The target is the molybdopterin synthase sulfur carrier subunit from unclassified Alphaproteobacteria.

Target sequence: MNITIQFYGAFRKLGSSQRITCESPSSIAQIKSVLSSILGEGHKALIKDSVMANDTDILPNDYILMKDCTLSILPPVCGG

Starting antibody Fv, numbered sequentially along each chain: VH: EVQLEQSGAELMKPGASVKISCKATGYDEDVVVSEWIKQRPGHSLEWIGEIDLVEGFTYYNEKVKGKVTFTADASSNTAYMQLSSLTSEDSAVYYCARHNNKQGYWGQGTTLTVSS VL: DIELTQSPATLSVTPGDSVSLSCRASQSVGDLLHWYQQKSHESPRLLIKYASTLMSGIPSRFSGSGSGTDFTLSINSVETEDFGVYFCQQDTLYSSTFGGGTKLDIK

The predicted pose of the binder on its target:
Amino acid sequence: MNITIQFYGAFRKLGSSQRITCESPSSIAQIKSVLSSILGEGHKALIKDSVMANDTDILPNDYILMKDCTLSILPPVCGG
Amino acid sequence: EVQLEQSGAELMKPGASVKISCKATGYDEDVVVSEWIKQRPGHSLEWIGEIDLVEGFTYYNEKVKGKVTFTADASSNTAYMQLSSLTSEDSAVYYCARHNNKQGYWGQGTTLTVSS
Amino acid sequence: DIELTQSPATLSVTPGDSVSLSCRASQSVGDLLHWYQQKSHESPRLLIKYASTLMSGIPSRFSGSGSGTDFTLSINSVETEDFGVYFCQQDTLYSSTFGGGTKLDIK
């Protein structure tokens, strides 16, 4: 499945969004792991502590995605 | 392709203020955070900070707190850096840069000379 | 603050030589280490992101390695256009630090 992750806050220094391809199903934790491998493994702790959300809800790390969607990633509250 | 054009060289007196501009031509929604870097002659690069031209967020190097102010005009894709209370230590070339995960763009530099 | 120490300060070589430039971080930066080239009177040019990822348009004779605190930029068979100053950079997205640079001079 294809997931588009829109970047907010400090992540915007890396671009506006990132498209990833992953297995269906996948957890939010697995999505964050794939994102870390793309954006640099040194960002892994930041990504792990960041909020992932869809249009309506904040999604916990164990939340399961079954099909293509668009998510947002927001960094932890450290600059605001 | 994105290109960064900075304002021209400045000759200033101690105590004055100066505003340096950096205009991006060529649209790329993936490069909207403008960084600013100082380089004194014969010295390394010094990161000053950054501004997101769309969201307006700023991050400053702790060492320049109170000296430097970033602003931006998103409609003209232009970032600004103002330096206040100029001293001879502010004499340097100032670069703007924009990066994303795959690309990096640098302006040509703006030479600031603060006469002693 | 994270300090980046580059060595040697100057490296004199003949075109065709292979060289390695060192960057050491005062604490682990993972793979968040980037390399730049600056030729005289020019803006810096990004060569490598994330320790080892070669940027588009950069010759394959450039390579990077390392993680954590110790990083290396390698140039296989230096060409005349490669002379200049090389900087390493760490970038946390909230702040950044540059090393002092290594000058690559013709022997």
């Amino acid at each position: 499945m294809n997931i588009t992750i829109q970047f907010y806050g400090a992540f915007r220094k890396l671009g506006s969004s990132q498209r990833i391809t992953c297995e269906s199903p996948s957890s939010i934790a697995q999505i964050k792991s794939v994102l870390s491998s793309i954006l640099g493994e040194g960002h892994k702790a930041l990504i792990k502590d960041s909020v992932m959300a869809n249009d309506t809800d904040i999604l916990p790390n164990d939340y399961i995605l079954m099909k293509d969607c668009t998510l947002s990633i927001l960094p932890p509250v450290c600059g605001g | 392709e994105v290109q960064l054009e900075q304002s021209g060289a400045e000759l200033m007196k101690p105590g004055a203020s100066v505003k340096i501009s950096c205009k991006a031509t060529g649209y790329d929604e993936d490069v909207v955070v403008s960084e600013w870097i100082k380089q004194r002659p014969g010295h390394s690069l010094e990161w000053i900070g950054e501004i997101d031209l769309v969201e307006g967020f700023t991050y400053y190097n702790e060492k320049v707190k109170g000296k430097v102010t970033f602003t931006a005009d998103a409609s003209s894709n232009t970032a600004y850096m103002q330096l206040s209370s100029l001293t001879s230590e502010d004499s340097a070339v100032y670069y703007c840069a924009r990066h994303n995960n795959k690309q990096g763009y640098w302006g040509q530099g703006t030479t600031l000379t603060v006469s002693s | 603050d994270i300090e980046l120490t580059q060595s040697p300060a100057t490296l004199s070589v003949t075109p065709g030589d292979s060289v390695s430039l060192s960057c050491r971080a005062s604490q682990s930066v993972g793979d968040l280490l980037h390399w730049y080239q600056q030729k005289s009177h020019e803006s810096p040019r990004l060569l490598i992101k994330y320790a080892s990822t070669l940027m588009s348009g950069i010759p394959s004779r450039f390579s990077g390695s390392g993680s954590g605190t110790d990083f290396t930029l390698s140039i296989n068979s230096v060409e005349t256009e490669d002379f200049g100053v090389y900087f390493c950079q760490q970038d946390t997205l909230y702040s950044s630090t540059f090393g002092g640079g290594t000058k690559l001079d013709i022997k």

All structures and binding effects here are computed predictions, not measurements.

## Candidate 1

Problem. The starting design is the first template. Its VH Lys102, in CDR-H3, has no steady target contact. How does VH K102Y affect the favourability of binding?

Solution. Predicted favourability goes up, and this becomes the template. Tyr102 hydrogen-bonds to target Gln18, which probably outweighs the packing lost between VH Asn101 and target Leu14.

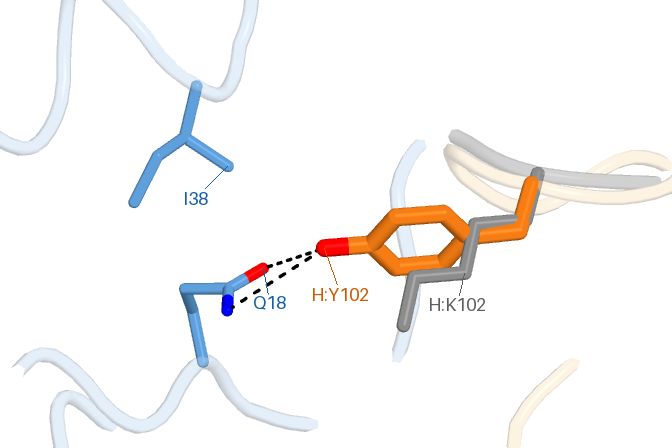
VH K102Y near target Gln18 and Ile38, with the old side chain gray, the new one orange and target residues blue. Dashes in these pictures mark polar contacts in a single prediction; the discussion ignores those that don't recur across predictions.

## Candidate 2

Problem. VH Asp52, in CDR-H2, packs against target Arg12 and forms a salt bridge with it. Is VH D52E worth making?

Solution. Probably not; binding is predicted to fall. Glu52 still touches Arg12, but the salt bridge disappears and the pose shifts. The charge is unchanged, so the extra length likely misplaces the carboxylate.

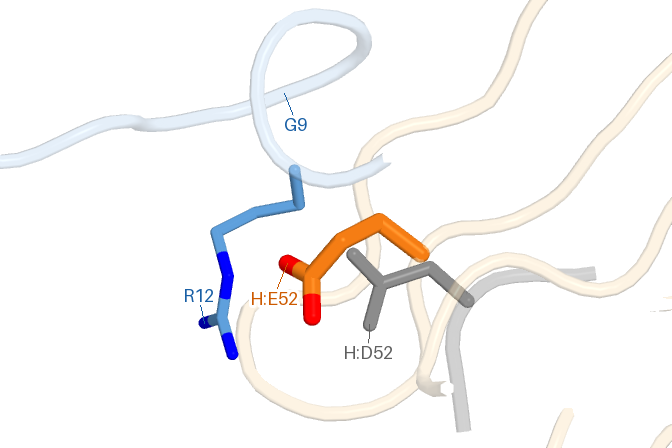
VH D52E with target Gly9 and Arg12.

## Candidate 3

Problem. VL Asp31, in CDR-L1, rests against target Gly40 and Glu41 and hydrogen-bonds to the backbone of Glu41 and Gly42. Is VL D31S a gain, a loss or a wash?

Solution. A large predicted loss. Ser31 only grazes Gly42, and VL Tyr50 stops packing on target Leu39 and Gly40. Serine seems unable to replace a carboxylate that accepts hydrogen bonds from backbone amides.

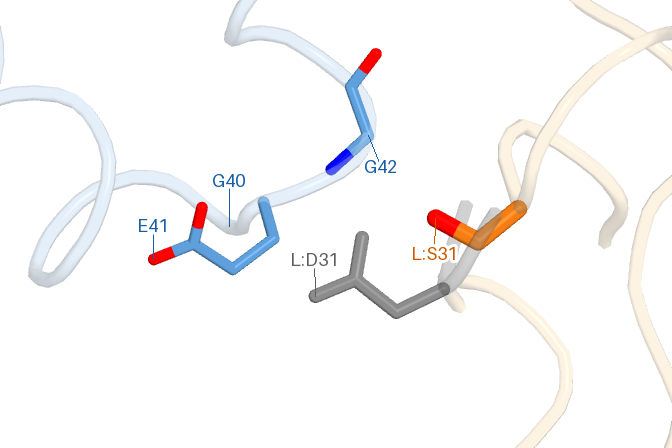
VL D31S with target Gly40, Glu41 and Gly42.

## Candidate 4

Problem. VL Thr92, in CDR-L3, brushes target His43. What would you anticipate from VL T92D?

Solution. An improvement in predicted binding, so the mutation joins the template. Asp92 touches His43 just as lightly, leaving the gain unexplained by contacts. Longer-range attraction to basic target residues is one possibility.

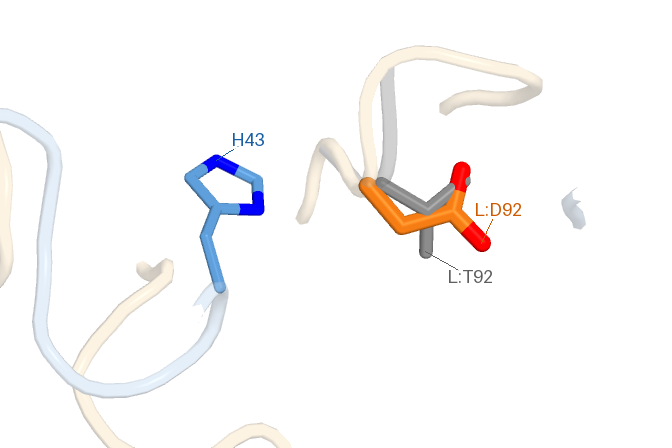
VL T92D with target His43.

## Candidate 5

Problem. VH Phe57, in CDR-H2, lies against target Gly9. In CDR-H3, VH His99 skims target Lys13 and VH Gln103 has no lasting contact. What would you expect from VH F57L + H99T + Q103Y?

Solution. Expect much weaker binding. The new residues contact the target much as the old ones do, but VH Asn101 loses its hydrogen bonds to the backbone of target Leu14 and Ile38. CDR-H3 may be displaced, though no single mutation can be blamed.

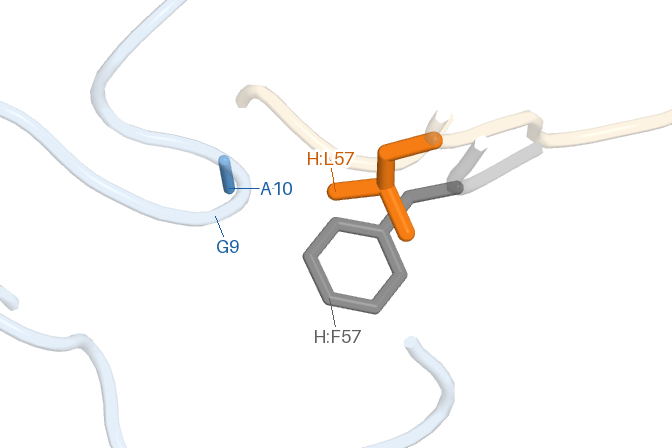
VH F57L with target Gly9 and Ala10.

## Candidate 6

Problem. VH Asn100 lightly touches target Lys13, Leu14 and Gly15. VL Leu32 packs against target Gly42 and His43. VL Tyr50, in CDR-L2, covers target Leu39 and Gly40 and hydrogen-bonds to the Leu39 backbone. Does VH N100D + VL L32R + VL Y50K weaken or strengthen binding?

Solution. It greatly weakens predicted binding, and no reliable pose emerges. Trading two packing residues for flexible cations plausibly undermines the VL contact, but the three effects cannot be separated.

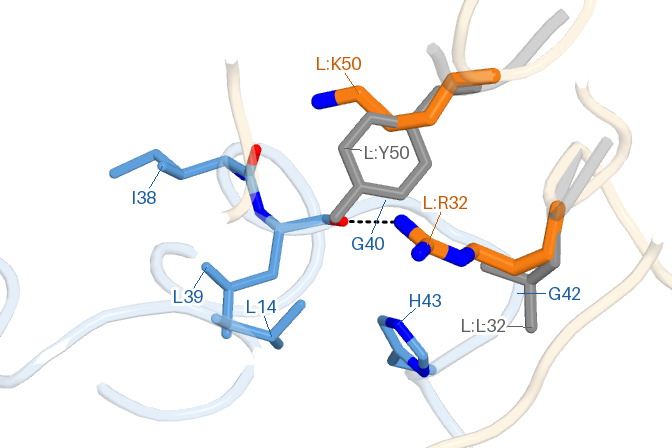
VL L32R and Y50K with target Leu14, Ile38, Leu39, Gly40, Gly42 and His43.

## Candidate 7

Problem. VH Tyr102 hydrogen-bonds to target Gln18. How does VH Y102F affect the favourability of binding?

Solution. It goes down in the prediction. Phe102 keeps the ring but scarcely reaches Gln18. Since both lysine and phenylalanine trail tyrosine here, the well-placed hydroxyl appears to matter.

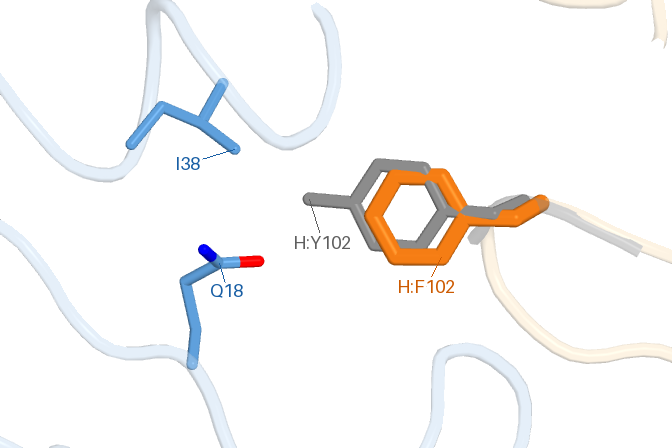
VH Y102F with target Gln18 and Ile38.

## Candidate 8

Problem. VL Leu93, in CDR-L3, nestles among target Ala10, Phe11, Lys13, Leu14 and His43. Is VL L93I worthwhile?

Solution. Probably not, as weaker binding is predicted. Ile93 picks up target Leu46 but lets go of Phe11 and Lys13. Branching nearer the backbone likely fits this largely hydrophobic site less well.

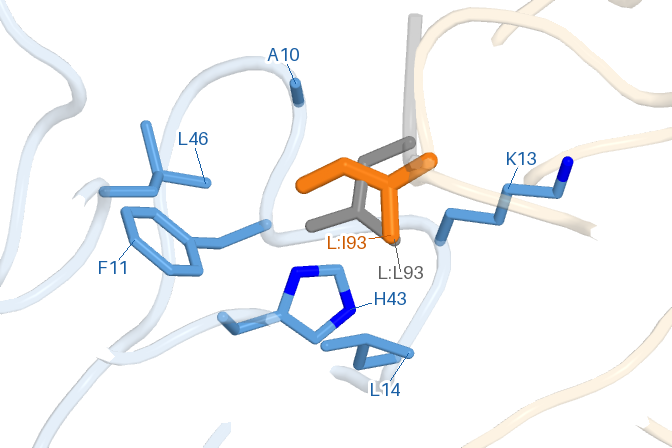
VL L93I with target Ala10, Phe11, Lys13, Leu14, His43 and Leu46.

## Candidate 9

Problem. VH Val33, in CDR-H1, packs against target Arg12 and Lys13, while VH Glu35 forms a salt bridge with Lys13. VL Tyr94 rests on target Ala10 and Leu46. Is VH V33R + VH E35I + VL Y94H a gain, a loss or a wash?

Solution. A heavy predicted loss, with no dependable pose. Adding a cation and removing an acid beside two basic target residues is probably unfavourable, although the VL mutation may also contribute.

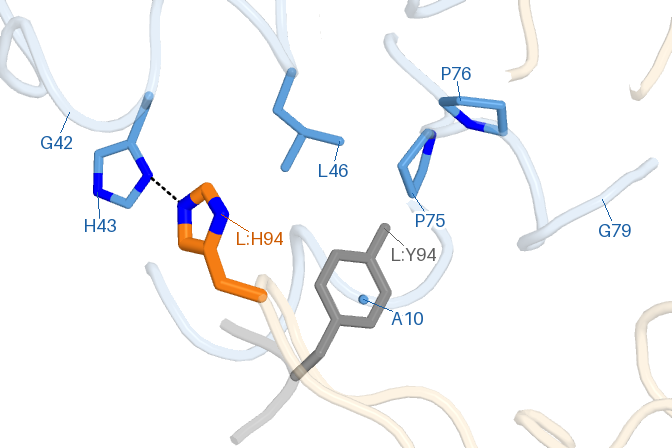
VL Y94H with nearby target residues, including Ala10, His43, Leu46 and Pro76.

## Candidate 10

Problem. VH Asn100 makes only glancing contact with target Lys13, Leu14 and Gly15. What would you anticipate from VH N100W?

Solution. A decline in modelled binding. Trp100 packs on Gly15, but VH Asp30 loses its own contact with Gly15 and its hydrogen bond to the target Ser16 backbone. The bulky ring seems to crowd out existing interactions.

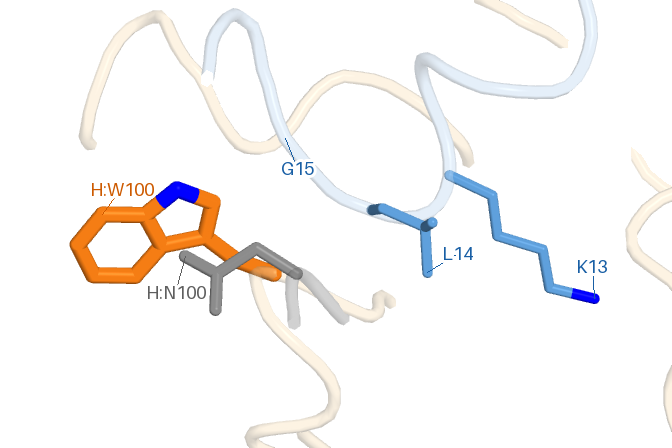
VH N100W with target Lys13, Leu14 and Gly15.

## Candidate 11

Problem. VH Glu29, in CDR-H1, just reaches target Ser16. What would you expect from VH E29K?

Solution. Expect roughly unchanged binding; the template stays as it is. Lys29 is equally peripheral, which probably explains why reversing the charge matters so little.

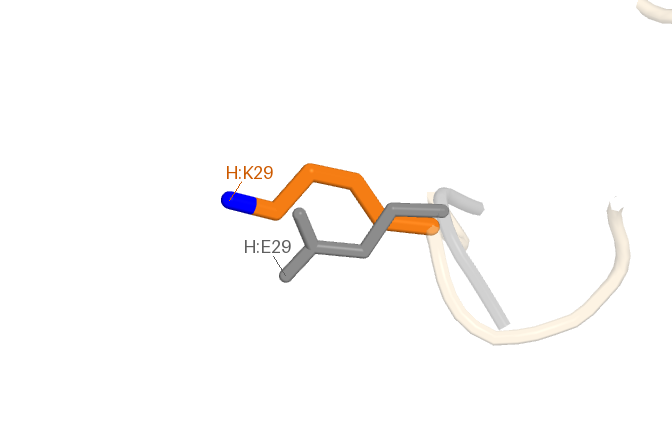
VH E29K, with no target residue close enough to be drawn.

## Candidate 12

Problem. VL Leu32 sits against target Gly42 and His43. Does VL L32P weaken or strengthen binding?

Solution. It sharply weakens predicted binding. Pro32 keeps both contacts, but neighbouring VL Asp31 no longer packs on target Gly40 and Glu41. Proline's constrained backbone may reshape CDR-L1, a cost that new contacts between VL Tyr50 and His43 apparently cannot repay.

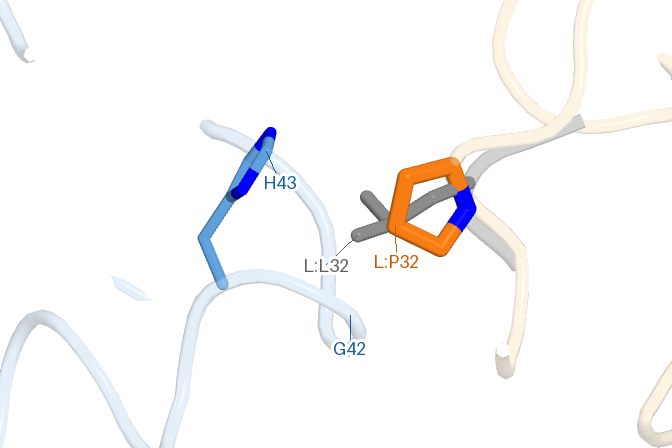
VL L32P with target Gly42 and His43.

## Candidate 13

Problem. VH Glu50, in CDR-H2, packs against target Lys13 and forms a salt bridge with it. How does VH E50Q affect the favourability of binding?

Solution. It is predicted to be essentially unaffected, and the template is retained. Gln50 keeps the packing and hydrogen-bonds to Lys13. A neutral partner may suffice because VH Glu35 and VL Asp91 still pair with that lysine.

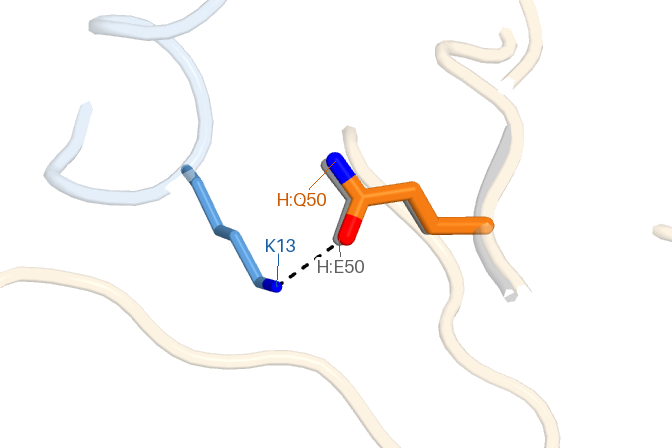
VH E50Q with target Lys13.

## Candidate 14

Problem. VL Asp31 holds the backbone of target Glu41 and Gly42 through hydrogen bonds. Is VL D31E worth trying?

Solution. Probably not; a drop in binding is predicted. Glu31 loses those bonds and barely meets either residue. Together with the serine result, this suggests the site needs aspartate's reach as well as its carboxylate.

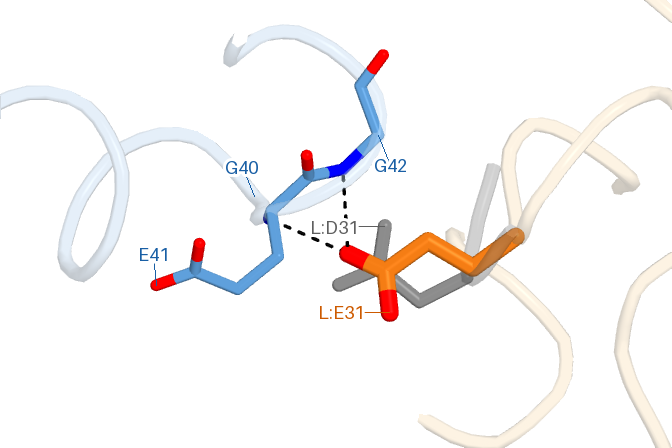
VL D31E with target Gly40, Glu41 and Gly42.

## Candidate 15

Problem. VH Glu29 grazes target Ser16. VH Asn101 hydrogen-bonds to the backbone of target Leu14 and Ile38 and packs on Leu39. VL Asp31 grips target Gly40 to Gly42. Is VH E29F + VH N101I + VL D31L a gain, a loss or a wash?

Solution. A major predicted loss. Phe29 finds no steady partner. Ile101 packs on Leu14 and Leu39 and keeps the backbone-to-backbone bond with Leu14, but loses the bond to Ile38. Leu31 merely brushes Gly42. Losing Asp31 is a likely contributor given its other replacements, though it is not isolated here.

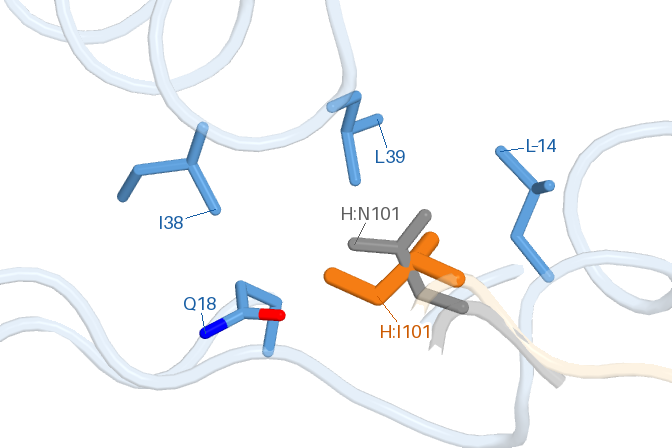
VH N101I with target Leu14, Gln18, Ile38 and Leu39.

## Candidate 16

Problem. In CDR-H1, VH Glu29 and Val32 lightly touch target Ser16 and Arg12, respectively. VH Phe57 packs on target Gly9. What would you anticipate from VH E29K + V32P + F57L?

Solution. An improvement in predicted binding, making this the template. Lys29 stays peripheral, Leu57 keeps the Gly9 contact, and Pro32 packs against target Arg12 and Gly15. VH Tyr102 also gains packing on target Gln18. E29K alone is neutral and Pro32 adds contacts, so proline is a plausible source of the gain, but it is never tested alone.

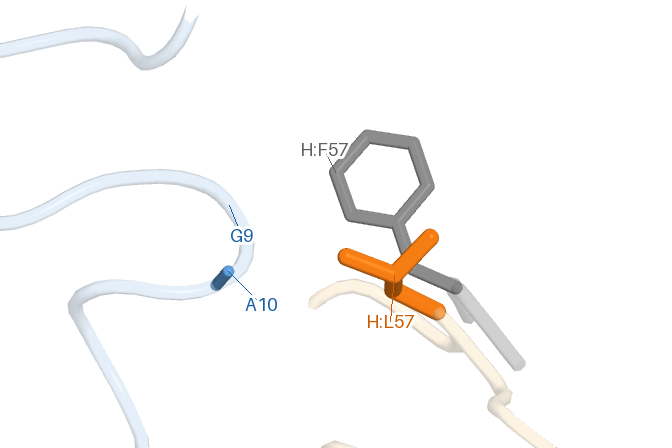
VH F57L with target Gly9 and Ala10.

## What the target wants

The best design carries VH E29K + V32P + F57L + K102Y and VL T92D. It is predicted to bind far better than the start, with a confidently modelled interface.

Final sequence: VH: EVQLEQSGAELMKPGASVKISCKATGYDKDVPVSEWIKQRPGHSLEWIGEIDLVEGLTYYNEKVKGKVTFTADASSNTAYMQLSSLTSEDSAVYYCARHNNYQGYWGQGTTLTVSS VL: DIELTQSPATLSVTPGDSVSLSCRASQSVGDLLHWYQQKSHESPRLLIKYASTLMSGIPSRFSGSGSGTDFTLSINSVETEDFGVYFCQQDDLYSSTFGGGTKLDIK

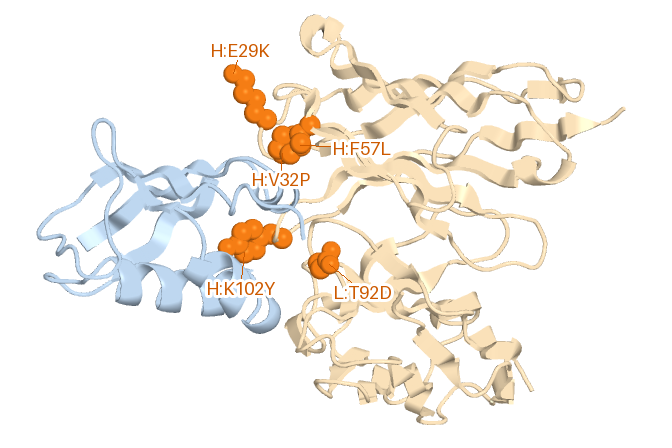
The final complex, with the target pale blue, the binder pale orange and side chains that differ from the start as orange spheres.

The predictions favour acidic partners for the target's basic pair: VH Asp52 and Glu55 for Arg12, and VH Glu35, VH Glu50 and VL Asp91 for Lys13. Of these, VH 50 tolerates glutamine, while VH 52 prefers the shorter acid.

They also favour precisely placed hydrogen bonds: VL Asp31 to the backbone of target Glu41 and Gly42, and VH Tyr102 to target Gln18. VH Asp30, VH Asn101 and VL Tyr50 supply further bonds to the target backbone. For packing, VL Leu93 suits the site around target Phe11 and Leu14, and VL Leu32 suits target Gly42 and His43. VL Asp92 helps for unclear reasons, VH Pro32 and Leu57 are supported only in combination, and VH 29 accepts either charge.

The predictions argue against replacing VL Asp31, placing proline at VL 32 or tryptophan at VH 100, and, more tentatively, turning packing residues into cations. Even conservative swaps lose predicted binding when they change a key side chain's length, branching or hydroxyl group.